# Greasy Helices and an Open Strand Edge: Designing Against a Phage SprT-like Protein

The target is an SprT-like protein from an uncultured Caudovirales phage, and the sequence used here may be only one domain of it. Its site poses a mixed chemical problem. Two helices offer greasy side chains, including Met58, Leu59, Ile78 and Leu82. Beside them runs a strand, Ala87 to Ile89, whose backbone can hydrogen-bond to a partner. Charged Arg63 and Glu65 sit close by. A binder has to cover the grease without leaving polar groups stranded.

The structures and binding effects below come from a prediction model: they are reasonable estimates, not laboratory measurements.

Target sequence: MRIRIANRTWSLDFVKASEMQSRANWGECDLPTARKPMMTVRRSLAPKAMLNVTVHEMLHACRPELSEEAVKDTADIIATALYKLGARITPPTV

Starting design, a 64-residue minibinder: MAKLTFLNSDSTPEERRAVVIAFLRSARRDYERAGEYPIADAVGLLTDIFEGAEVENRPPEAEQ

A model of the two together, with the target as the first chain:
């Protein structure tokens, strides 16, 4: 999935645990200097966790200079609210 | 492609997205009032992503 963030096109992909840089990671976001910047989210996450992790990585892509603590706290607030509103992220079918 | 989907029986997906967007814009203003300008800007950019996302309502049995 391609997303325009400011003046850059990012990829957002939902991947298996084995396709993450670390099997412990639920989400990953490239540095802003990457040629083809990518966000990845683990496909096997439960619905609330998937929403939270997706928002978390999008915040990194939007403002890479934000600390992990700031991103985590912000994503927790936003994802909790969106989840209660009934919003879900549905990965593409293969 | 990935979609923003909603658990809903009575509202259109566009109406539900509008509620999400209203929340995000309110959150941005709250961060601005708190002086958290980089975070507020990130929430604004996040709002733009959600505004452009493909949306649908799940059928009543789609939670399967």
């Amino acid at each position: 999935m391609r997303i325009r963030i400011a003046n850059r096109t990012w990829s957002l992909d939902f991947v298996k645990a084995s396709e993450m840089q670390s099997r412990a990671n639920w989400g990953e976001c490239d540095l802003p200097t990457a040629r083809k910047p990518m966000m990845t989210v683990r496909r096997s996450l439960a619905p609330k966790a998937m929403l939270n992790v997706t928002v978390h990585e999008m915040l990194h892509a939007c403002r890479p200079e934000l600390s992990e603590e700031a991103v985590k706290d912000t994503a927790d607030i936003i994802a909790t609210a969106l989840y209660k509103l009934g919003a879900r992220i549905t990965p593409p079918t293969v | 492609m990935a979609k923003l989907t909603f658990l809903n029986s009575d509202s259109t997906p566009e109406e539900r997205r509008a509620v999400v967007i209203a929340f995000l814009r309110s959150a941005r203003r709250d961060y601005e009032r708190a002086g958290e300008y980089p975070i507020a800007d990130a929430v604004g950019l996040l709002t733009d992503i959600f505004e452009g996302a493909e949306v649908e309502n799940r059928p009543p049995e789609a939670e399967q």

## The second helix and the paired strands

The first candidate carried Asp10 to Glu and Ile49 to Arg. The binder's Asp10, in a loop, had no steady target contact. Ile49, on its second helix, lay against target Ile3, Ile5 and Met58. Predicted affinity was much lower, so the starting design remained the incumbent. The model gave no reliable placement, leaving the new contacts unreadable. Arginine brings charge to a greasy spot, but the two mutations were not separated and the cause stays open.

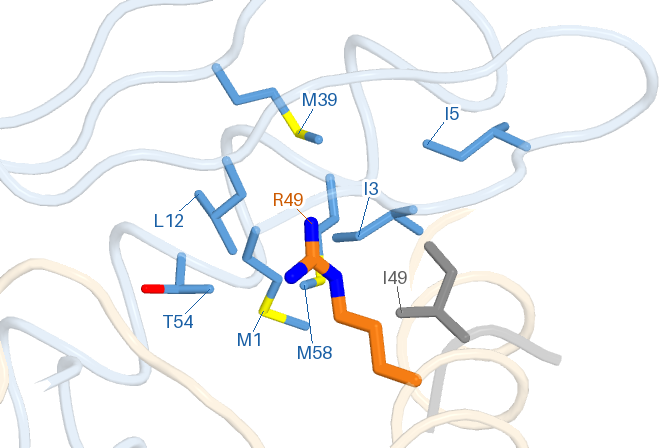
Ile49 to Arg, with the old side chain gray, the new one orange and target residues including Ile3, Ile5 and Met58 blue, laid onto the earlier pose. Dashes in these pictures mark polar contacts in a single prediction; the text goes by what most predictions agree on, which may be fewer bonds.

Next came Leu4 to Phe, Phe6 to Asp and Arg58 to Met. On the binder's first strand, Leu4 brushed target Ala87, Arg88 and Ile89, while Phe6 rested on Ala87. Arg58, in a loop, lay against Arg88 and hydrogen-bonded to Thr90. This candidate underperformed the incumbent in silico. The binder shifted: Phe4 and Asp6 lost steady contact, and the new Met58 only grazed target Arg2 and Thr9. Backbone hydrogen bonds from Lys3 to Thr90 and from Thr5 to Arg88 also vanished. Charged Asp6 was probably a poor match for Ala87, though the three mutations were not tested apart.

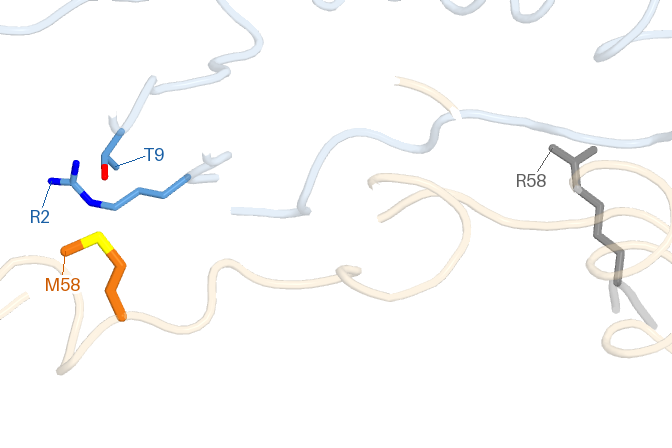
Arg58 to Met, near target Arg2 and Thr9, with the old binder laid onto the new pose.

Another candidate joined Pro38 to Trp with Leu46 to Glu, both on the second helix. Pro38 skimmed target Arg63, Glu65 and Leu66; Leu46 sat on Met58 and Ile78. The pair was expected to reduce affinity greatly, and the incumbent stood. No trustworthy arrangement emerged. Glutamate's negative charge is likely unwelcome beside Met58 and Ile78, but Trp38 may share the blame.

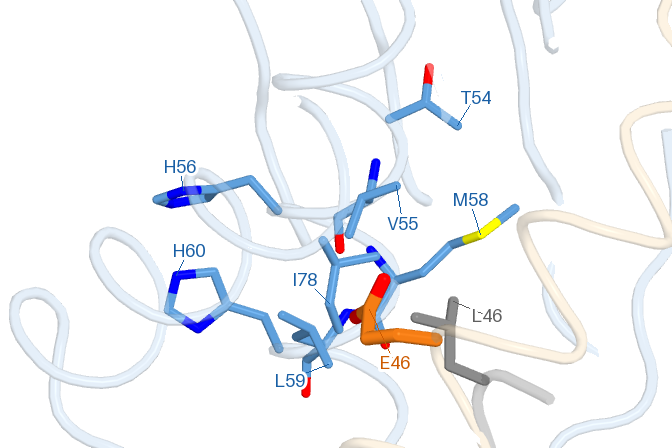
Leu46 to Glu, near target Met58, Leu59 and Ile78, laid onto the earlier pose.

Met1 to Arg, Thr5 to Lys and Val20 to Leu followed. Met1 was loosely near target Thr90 and Pro92. Thr5 paired through its backbone with Arg88, and also touched and hydrogen-bonded to Thr90. Val20, on the first helix, covered Leu82. Predicted affinity decreased, and nothing was carried forward. Arg1 and Leu20 kept their predecessors' neighbors. Lys5 kept the backbone bond but leaned on Arg88 instead of Thr90, where two positive charges may repel. Elsewhere, Phe23 and Leu24 lost Ile78, and Asp41 lost its packing against Arg63.

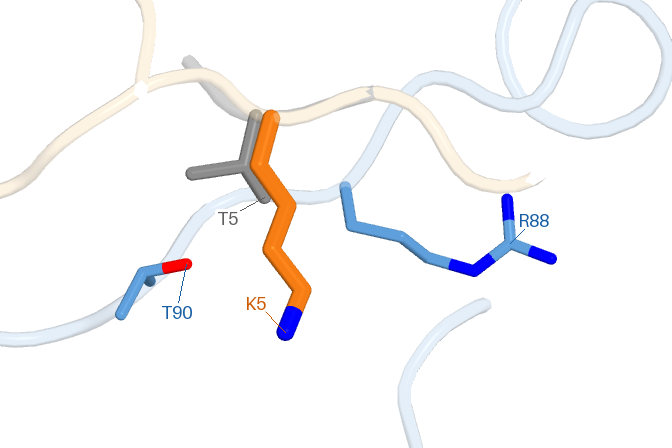
Thr5 to Lys, beside target Arg88 and Thr90.

## Around Leu82 and Ile78

Four mutations then arrived together: Ala2 to Val, Phe6 to Tyr, Ala42 to Gly and Phe50 to Met. In the incumbent, Ala2 touched target Phe14, Phe6 touched Ala87, Ala42 touched Arg63 and Phe50 covered Leu82. Predicted affinity was far lower, leaving the incumbent in place. Without a dependable placement, the loss cannot be assigned to any one of the four.

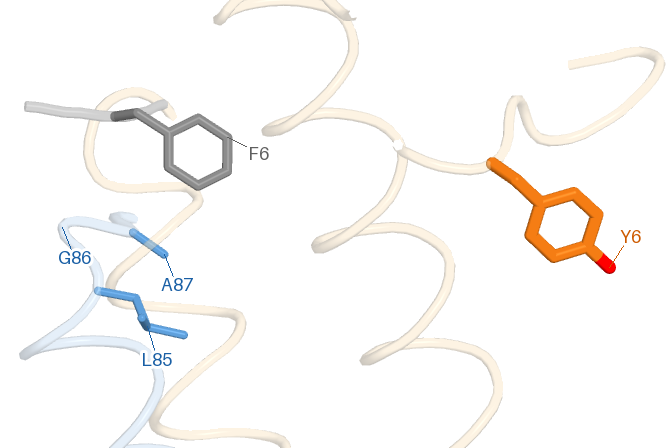
Phe6 to Tyr, near target Leu85, Gly86 and Ala87, laid onto the earlier pose.

Phe50 to Tyr was then tried alone, again where Phe50 met target Leu82. This single mutation was expected to reduce affinity sharply, so phenylalanine stayed. The model could not place the variant with confidence. Tyrosine adds a polar hydroxyl, which probably fits this greasy surface poorly.

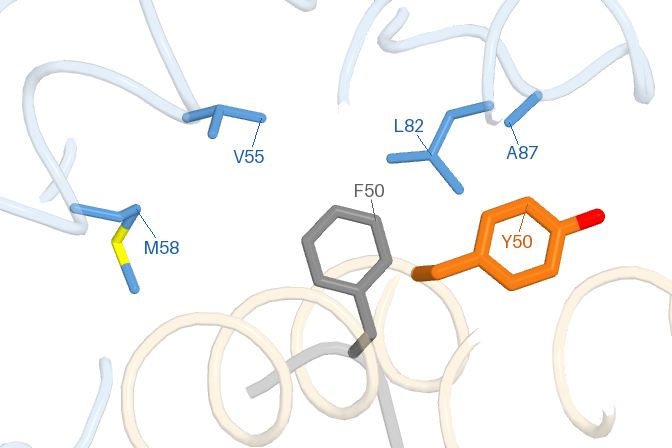
Phe50 to Tyr, near target Val55, Met58 and Leu82.

The next candidate combined Phe23 to Leu, Ile39 to Val, Leu45 to Gln and Ile49 to Thr. Phe23 had covered target Ile78, Ala81 and Leu82; Ile39 met Thr74; Leu45 met Cys62; and Ile49 met Ile3, Ile5 and Met58. In silico, it underperformed the unchanged incumbent. Leu23 kept only Ala81, and Thr49 lost Ile5. Val39 added Leu66, while Gln45 kept Cys62 and its side chain hydrogen-bonded to the backbone of Ala6. Thr5 lost its packing on Thr90. Smaller side chains at 23 and 49 probably left grease uncovered, though the four effects remain tangled.

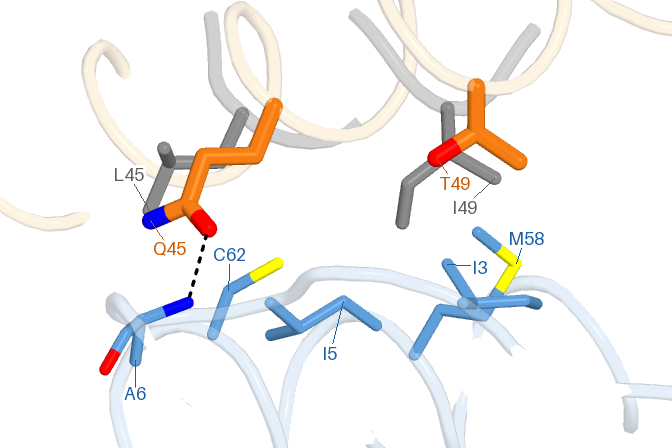
Ile49 to Thr and Leu45 to Gln, near target Ile3, Ala6, Met58 and Cys62.

Phe23 changed again, this time to Trp, alongside Tyr31 to Gln, Asp41 to Glu and Arg58 to Ile. Tyr31 had rested on target Thr74, Asp41 formed a salt bridge with Arg63, and Arg58 held Arg88 and Thr90. Predicted affinity was lower, and the incumbent survived. Trp23 exchanged Leu82 for Leu85, and Glu41 preserved the salt bridge. Gln31 and Ile58 had no steady contact, and Thr5 again lost its packing on Thr90. The contacts lost at 31 and 58 may explain the drop.

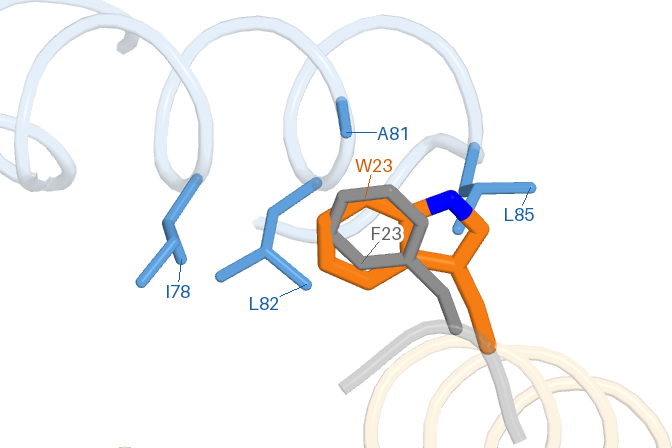
Phe23 to Trp, near target Ile78, Ala81, Leu82 and Leu85.

## The Arg63 rim and the first residues

Pro38 to Asp and Ala42 to Asp placed two acids on the second helix. Pro38 had skimmed target Arg63, Glu65 and Leu66, and Ala42 had rested on Arg63. Predicted affinity fell heavily, and neither acid was kept. No firm placement was found. Acids might seem suited to Arg63, but Glu65 is negative too and may have repelled them.

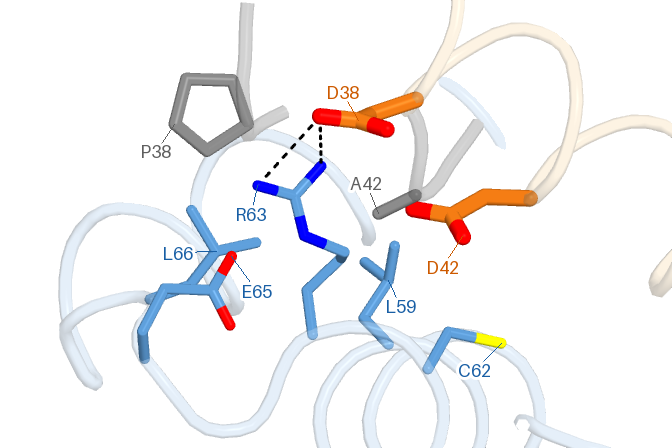
Ala42 to Asp and Pro38 to Asp, near target Cys62, Arg63, Glu65 and Leu66.

The following candidate held Ala2 to Leu, Ile49 to Arg and Glu51 to Arg. Ala2 had touched target Phe14, Ile49 had met Ile3, Ile5 and Met58, and Glu51 had no steady contact. Predicted affinity was higher, and all three mutations entered the new incumbent. Leu2 moved onto Met58. Arg49 kept its predecessor's three neighbors, and its side chain hydrogen-bonded to the backbone of Arg4. Arg51 still touched nothing steadily. Lys3 now rested on Thr90, Leu4 on Ile89, and Tyr31 hydrogen-bonded to Thr74, while Thr5 and Asp41 lost packing on Thr90 and Arg63. Arginine is long enough to cover grease and still offer polar groups, but Arg49 had failed beside Glu10, so the credit cannot be assigned.

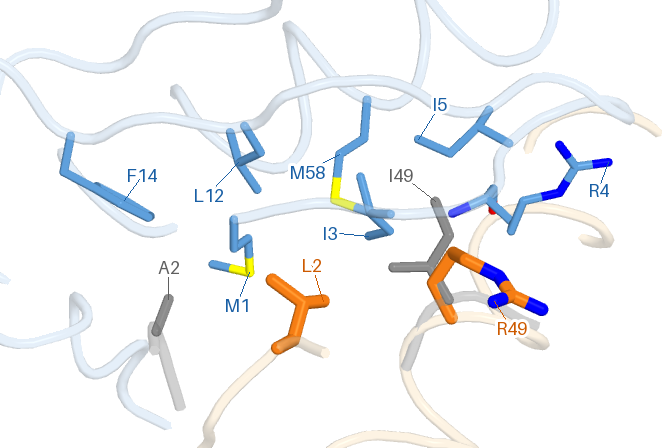
Ile49 to Arg and Ala2 to Leu, near target Ile3, Arg4, Phe14 and Met58.

## Strand ends and helix faces

Against this new incumbent came Lys3 to Met, Arg16 to Ala, Val43 to Arg and Leu45 to Met. Lys3 rested on target Thr90 and shared a backbone hydrogen bond with it. Arg16's side chain hydrogen-bonded to the backbone of Leu85, Val43 grazed Leu59, Thr74 and Ile78, and Leu45 covered Cys62. The set was expected to reduce affinity severely and was dropped. The new contacts could not be resolved. Charged Arg43 near Leu59 and Ile78 is one suspect among four.

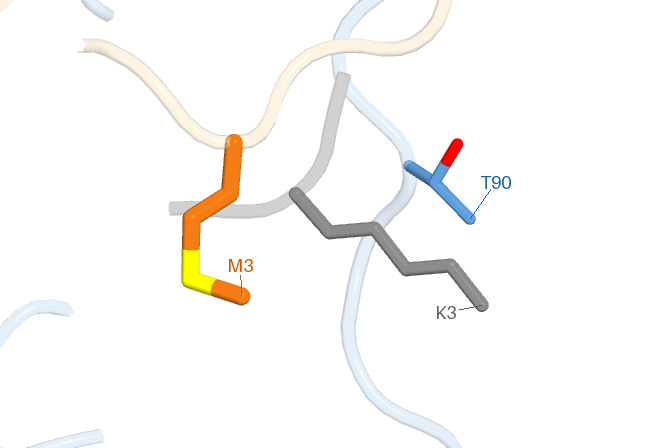
Lys3 to Met, beside target Thr90, laid onto the earlier pose.

Tyr37 to Arg, Phe50 to Gln and Arg58 to Lys came next. Tyr37 had no steady contact, Phe50 covered target Leu82, and Arg58 now only brushed Thr90. Predicted affinity was much lower, so the incumbent was unchanged. The binder could not be placed securely. Polar Gln50 is a likely mismatch for Leu82, though it did not act alone.

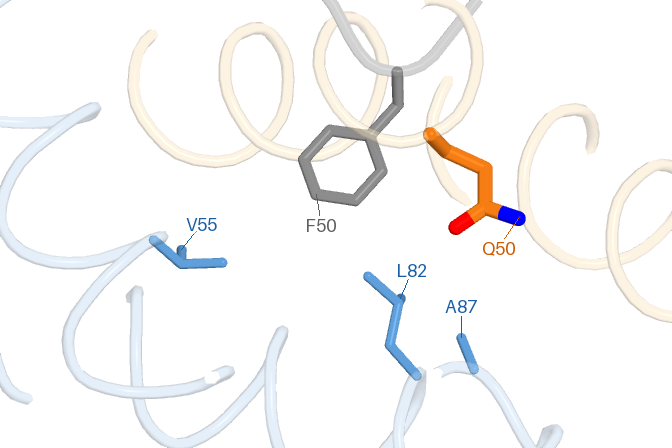
Phe50 to Gln, near target Val55, Leu82 and Ala87, laid onto the earlier pose.

At the chain start, Met1 to Leu was paired with Leu2 to His. The binder's Met1 had lightly touched target Met1 and Arg2, and Leu2 had lain on Met58. The pair underperformed badly in silico and was discarded. Again no clear arrangement appeared. Histidine is more polar than leucine, probably making it a weaker partner for Met58.

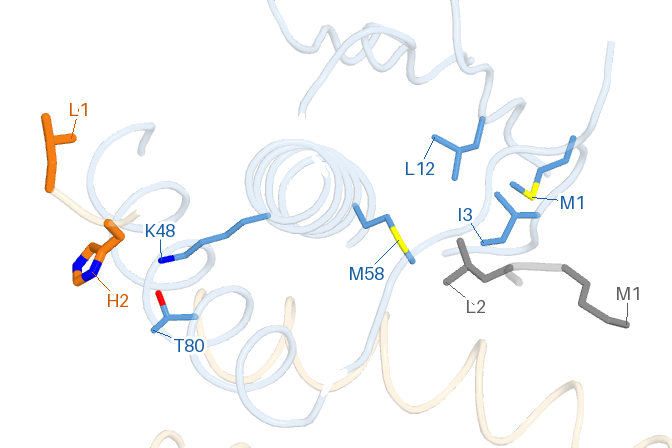
Leu2 to His and Met1 to Leu, near target Met1, Ile3 and Met58, laid onto the earlier pose.

Leu2 changed once more, to Ala, with Leu7 to Ile, Ser26 to Asp and Ile39 to Ala. Leu2 still met target Met58. Leu7 lay against Arg88 and paired by backbone with Gly86, Ile39 met Thr74, and Ser26 touched nothing steadily. Predicted affinity dropped by a wide margin, and the incumbent held. The model offered no usable contacts. Alanine at 2 and 39 would cover less surface, a plausible but unproven cause.

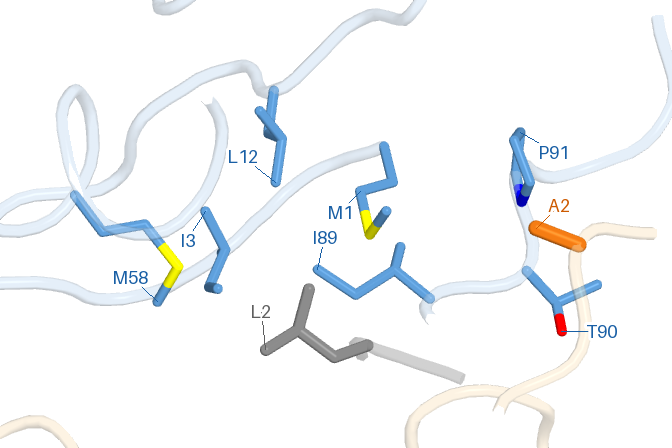
Leu2 to Ala, near target Met1, Met58 and Ile89, laid onto the earlier pose.

## From Met58 to Cys62

Leu4 to Met, Leu7 to His, Tyr37 to Gln and Arg49 to Trp were tested together. Leu4 had rested on target Ile89, Leu7 had held Gly86 and Arg88, Tyr37 had no steady contact, and Arg49 had met Ile3, Ile5 and Met58 while bonding to the backbone of Arg4. Predicted affinity was far lower, and none were adopted. Met4, His7 and Gln37 made no steady contact. Trp49 kept Ile3 and Met58 and added Met1, but lost Ile5 and the hydrogen bond. Ile39 gained Leu66 and Asp41 regained packing on Arg63, while Lys3 lost its packing on Thr90 and Thr5 and Tyr31 lost hydrogen bonds to Thr90 and Thr74. The weakened strand pairing probably contributed.

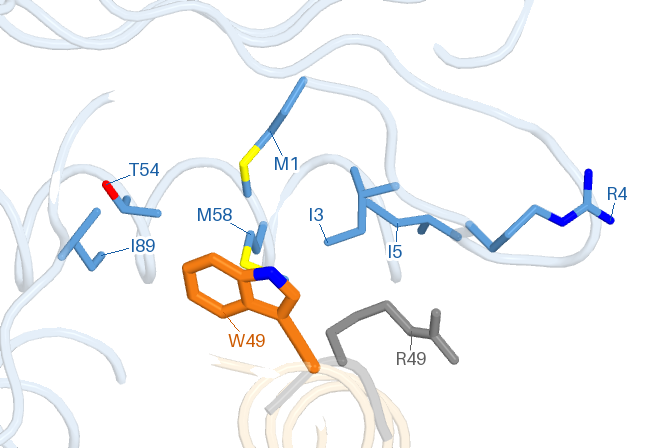
Arg49 to Trp, near target Met1, Ile3, Arg4 and Met58.

Leu45 to Gln was next, on its own, where Leu45 had covered target Cys62. Predicted affinity increased, and Gln45 joined the incumbent. It kept Cys62, and its side chain hydrogen-bonded to the backbone of Ala6, something leucine's greasy side chain cannot do. Leu2 also reached Met1, Pro38 settled on Arg63, Ile39 exchanged Thr74 for Leu66, and Arg49 lost Ile5.

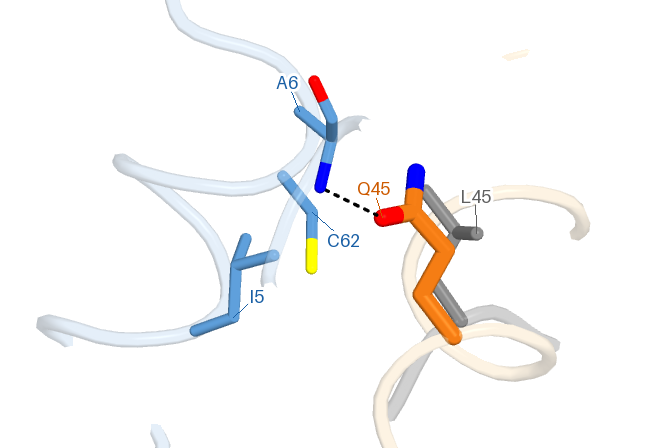
Leu45 to Gln, near target Ile5, Ala6 and Cys62.

## Thr90, the helix faces and the outer loop

Lys3 to Ile, also alone, returned to the residue that rested on target Thr90 and paired with its backbone. The mutation was expected to reduce affinity strongly, and lysine stayed. Yet Ile3 kept both interactions, and the only listed loss was Leu4's contact with Ile89. The contacts do not really explain so large a drop.

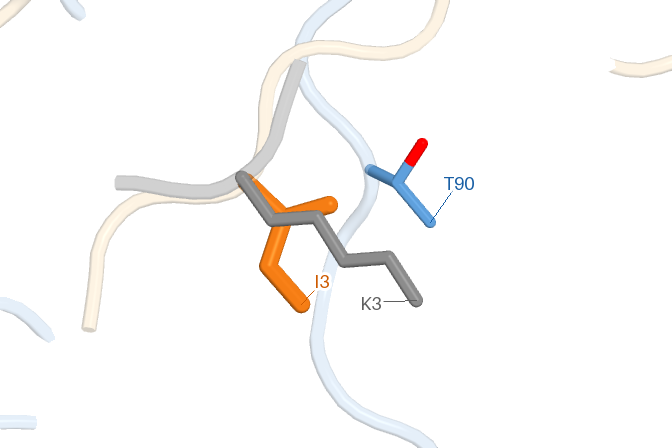
Lys3 to Ile, beside target Thr90.

Ala27 to Leu and Leu46 to Ile changed both helices. Ala27 had no steady contact, while Leu46 lay on target Val55, Met58 and Ile78. The pair outperformed the incumbent in silico, and both were carried forward. Leu27 now covered Ile77 and Ile78, and Ile46 met Met58 and Leu59. Ile39 regained Thr74, and Ala42 moved from Arg63 to Cys62. The added greasy cover from Leu27 is a likely help, though the pair was not split.

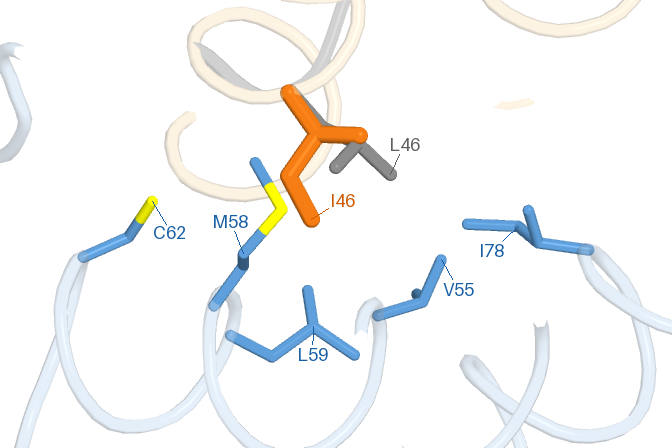
Leu46 to Ile, near target Val55, Met58, Leu59 and Ile78.

Asn8 to Pro, Ser9 to Gly, Glu32 to Arg and Glu56 to Ser all changed residues without steady target contact. Predicted affinity was higher, and all four were kept. None of the new residues touched the target steadily either. Leu7 gained packing on Gly86, while Arg16 lost its hydrogen bond to the backbone of Leu85. These contacts leave the gain largely unexplained.

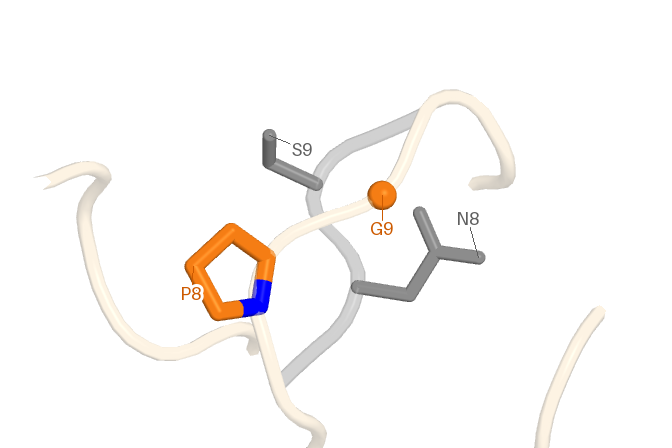
Asn8 to Pro and Ser9 to Gly, with no target residue close enough to be drawn.

That candidate is the best overall, with a predicted affinity far above the starting design's.

Final design: MLKLTFLPGDSTPEERRAVVIAFLRSLRRDYRRAGEYPIADAVGQITDRFRGAEVSNRPPEAEQ

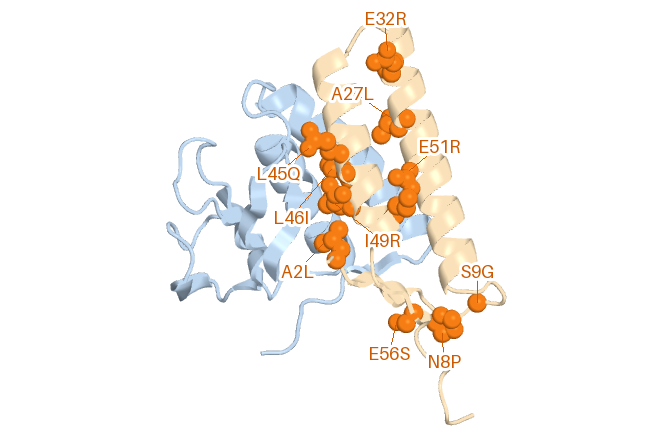
The whole final complex, target pale blue and binder pale orange, with the side chains that differ from the start as orange spheres.

## What this target wants from a binder

The predictions favor a first strand that pairs with the target's edge: binder residues 3, 5 and 7 share backbone hydrogen bonds with Thr90, Arg88 and Gly86. Lysine at 3 is worth keeping, since isoleucine alone cost much, for reasons the contacts do not show. Replacements at 5 and 7 also lost, but only in mixed company.

Facing the target's greasy helices, greasy side chains are favored. Phe50 has the clearest case: tyrosine alone hurt badly, and methionine and glutamine appeared only in losing groups. Phe23 beat leucine and tryptophan, though never in a clean test. Leucine at 2 and 27 and isoleucine at 46 came in with winning groups, so their separate value is unproven. Charge at 43 or 46 is best avoided, with the same caution.

Polar side chains are favored where they can reach the target's backbone. Gln45 shows this most cleanly, bonding to Ala6. Arg49 does something similar at Arg4, but it lost in one combination and won in another, so its surroundings seem to matter. Near Arg63, an acid at 41 can form a salt bridge, whereas the candidate with acids at 38 and 42 fared poorly. Finally, residues away from the interface deserve attention too, even when contacts cannot say why. Whether any of these designs truly binds remains unknown.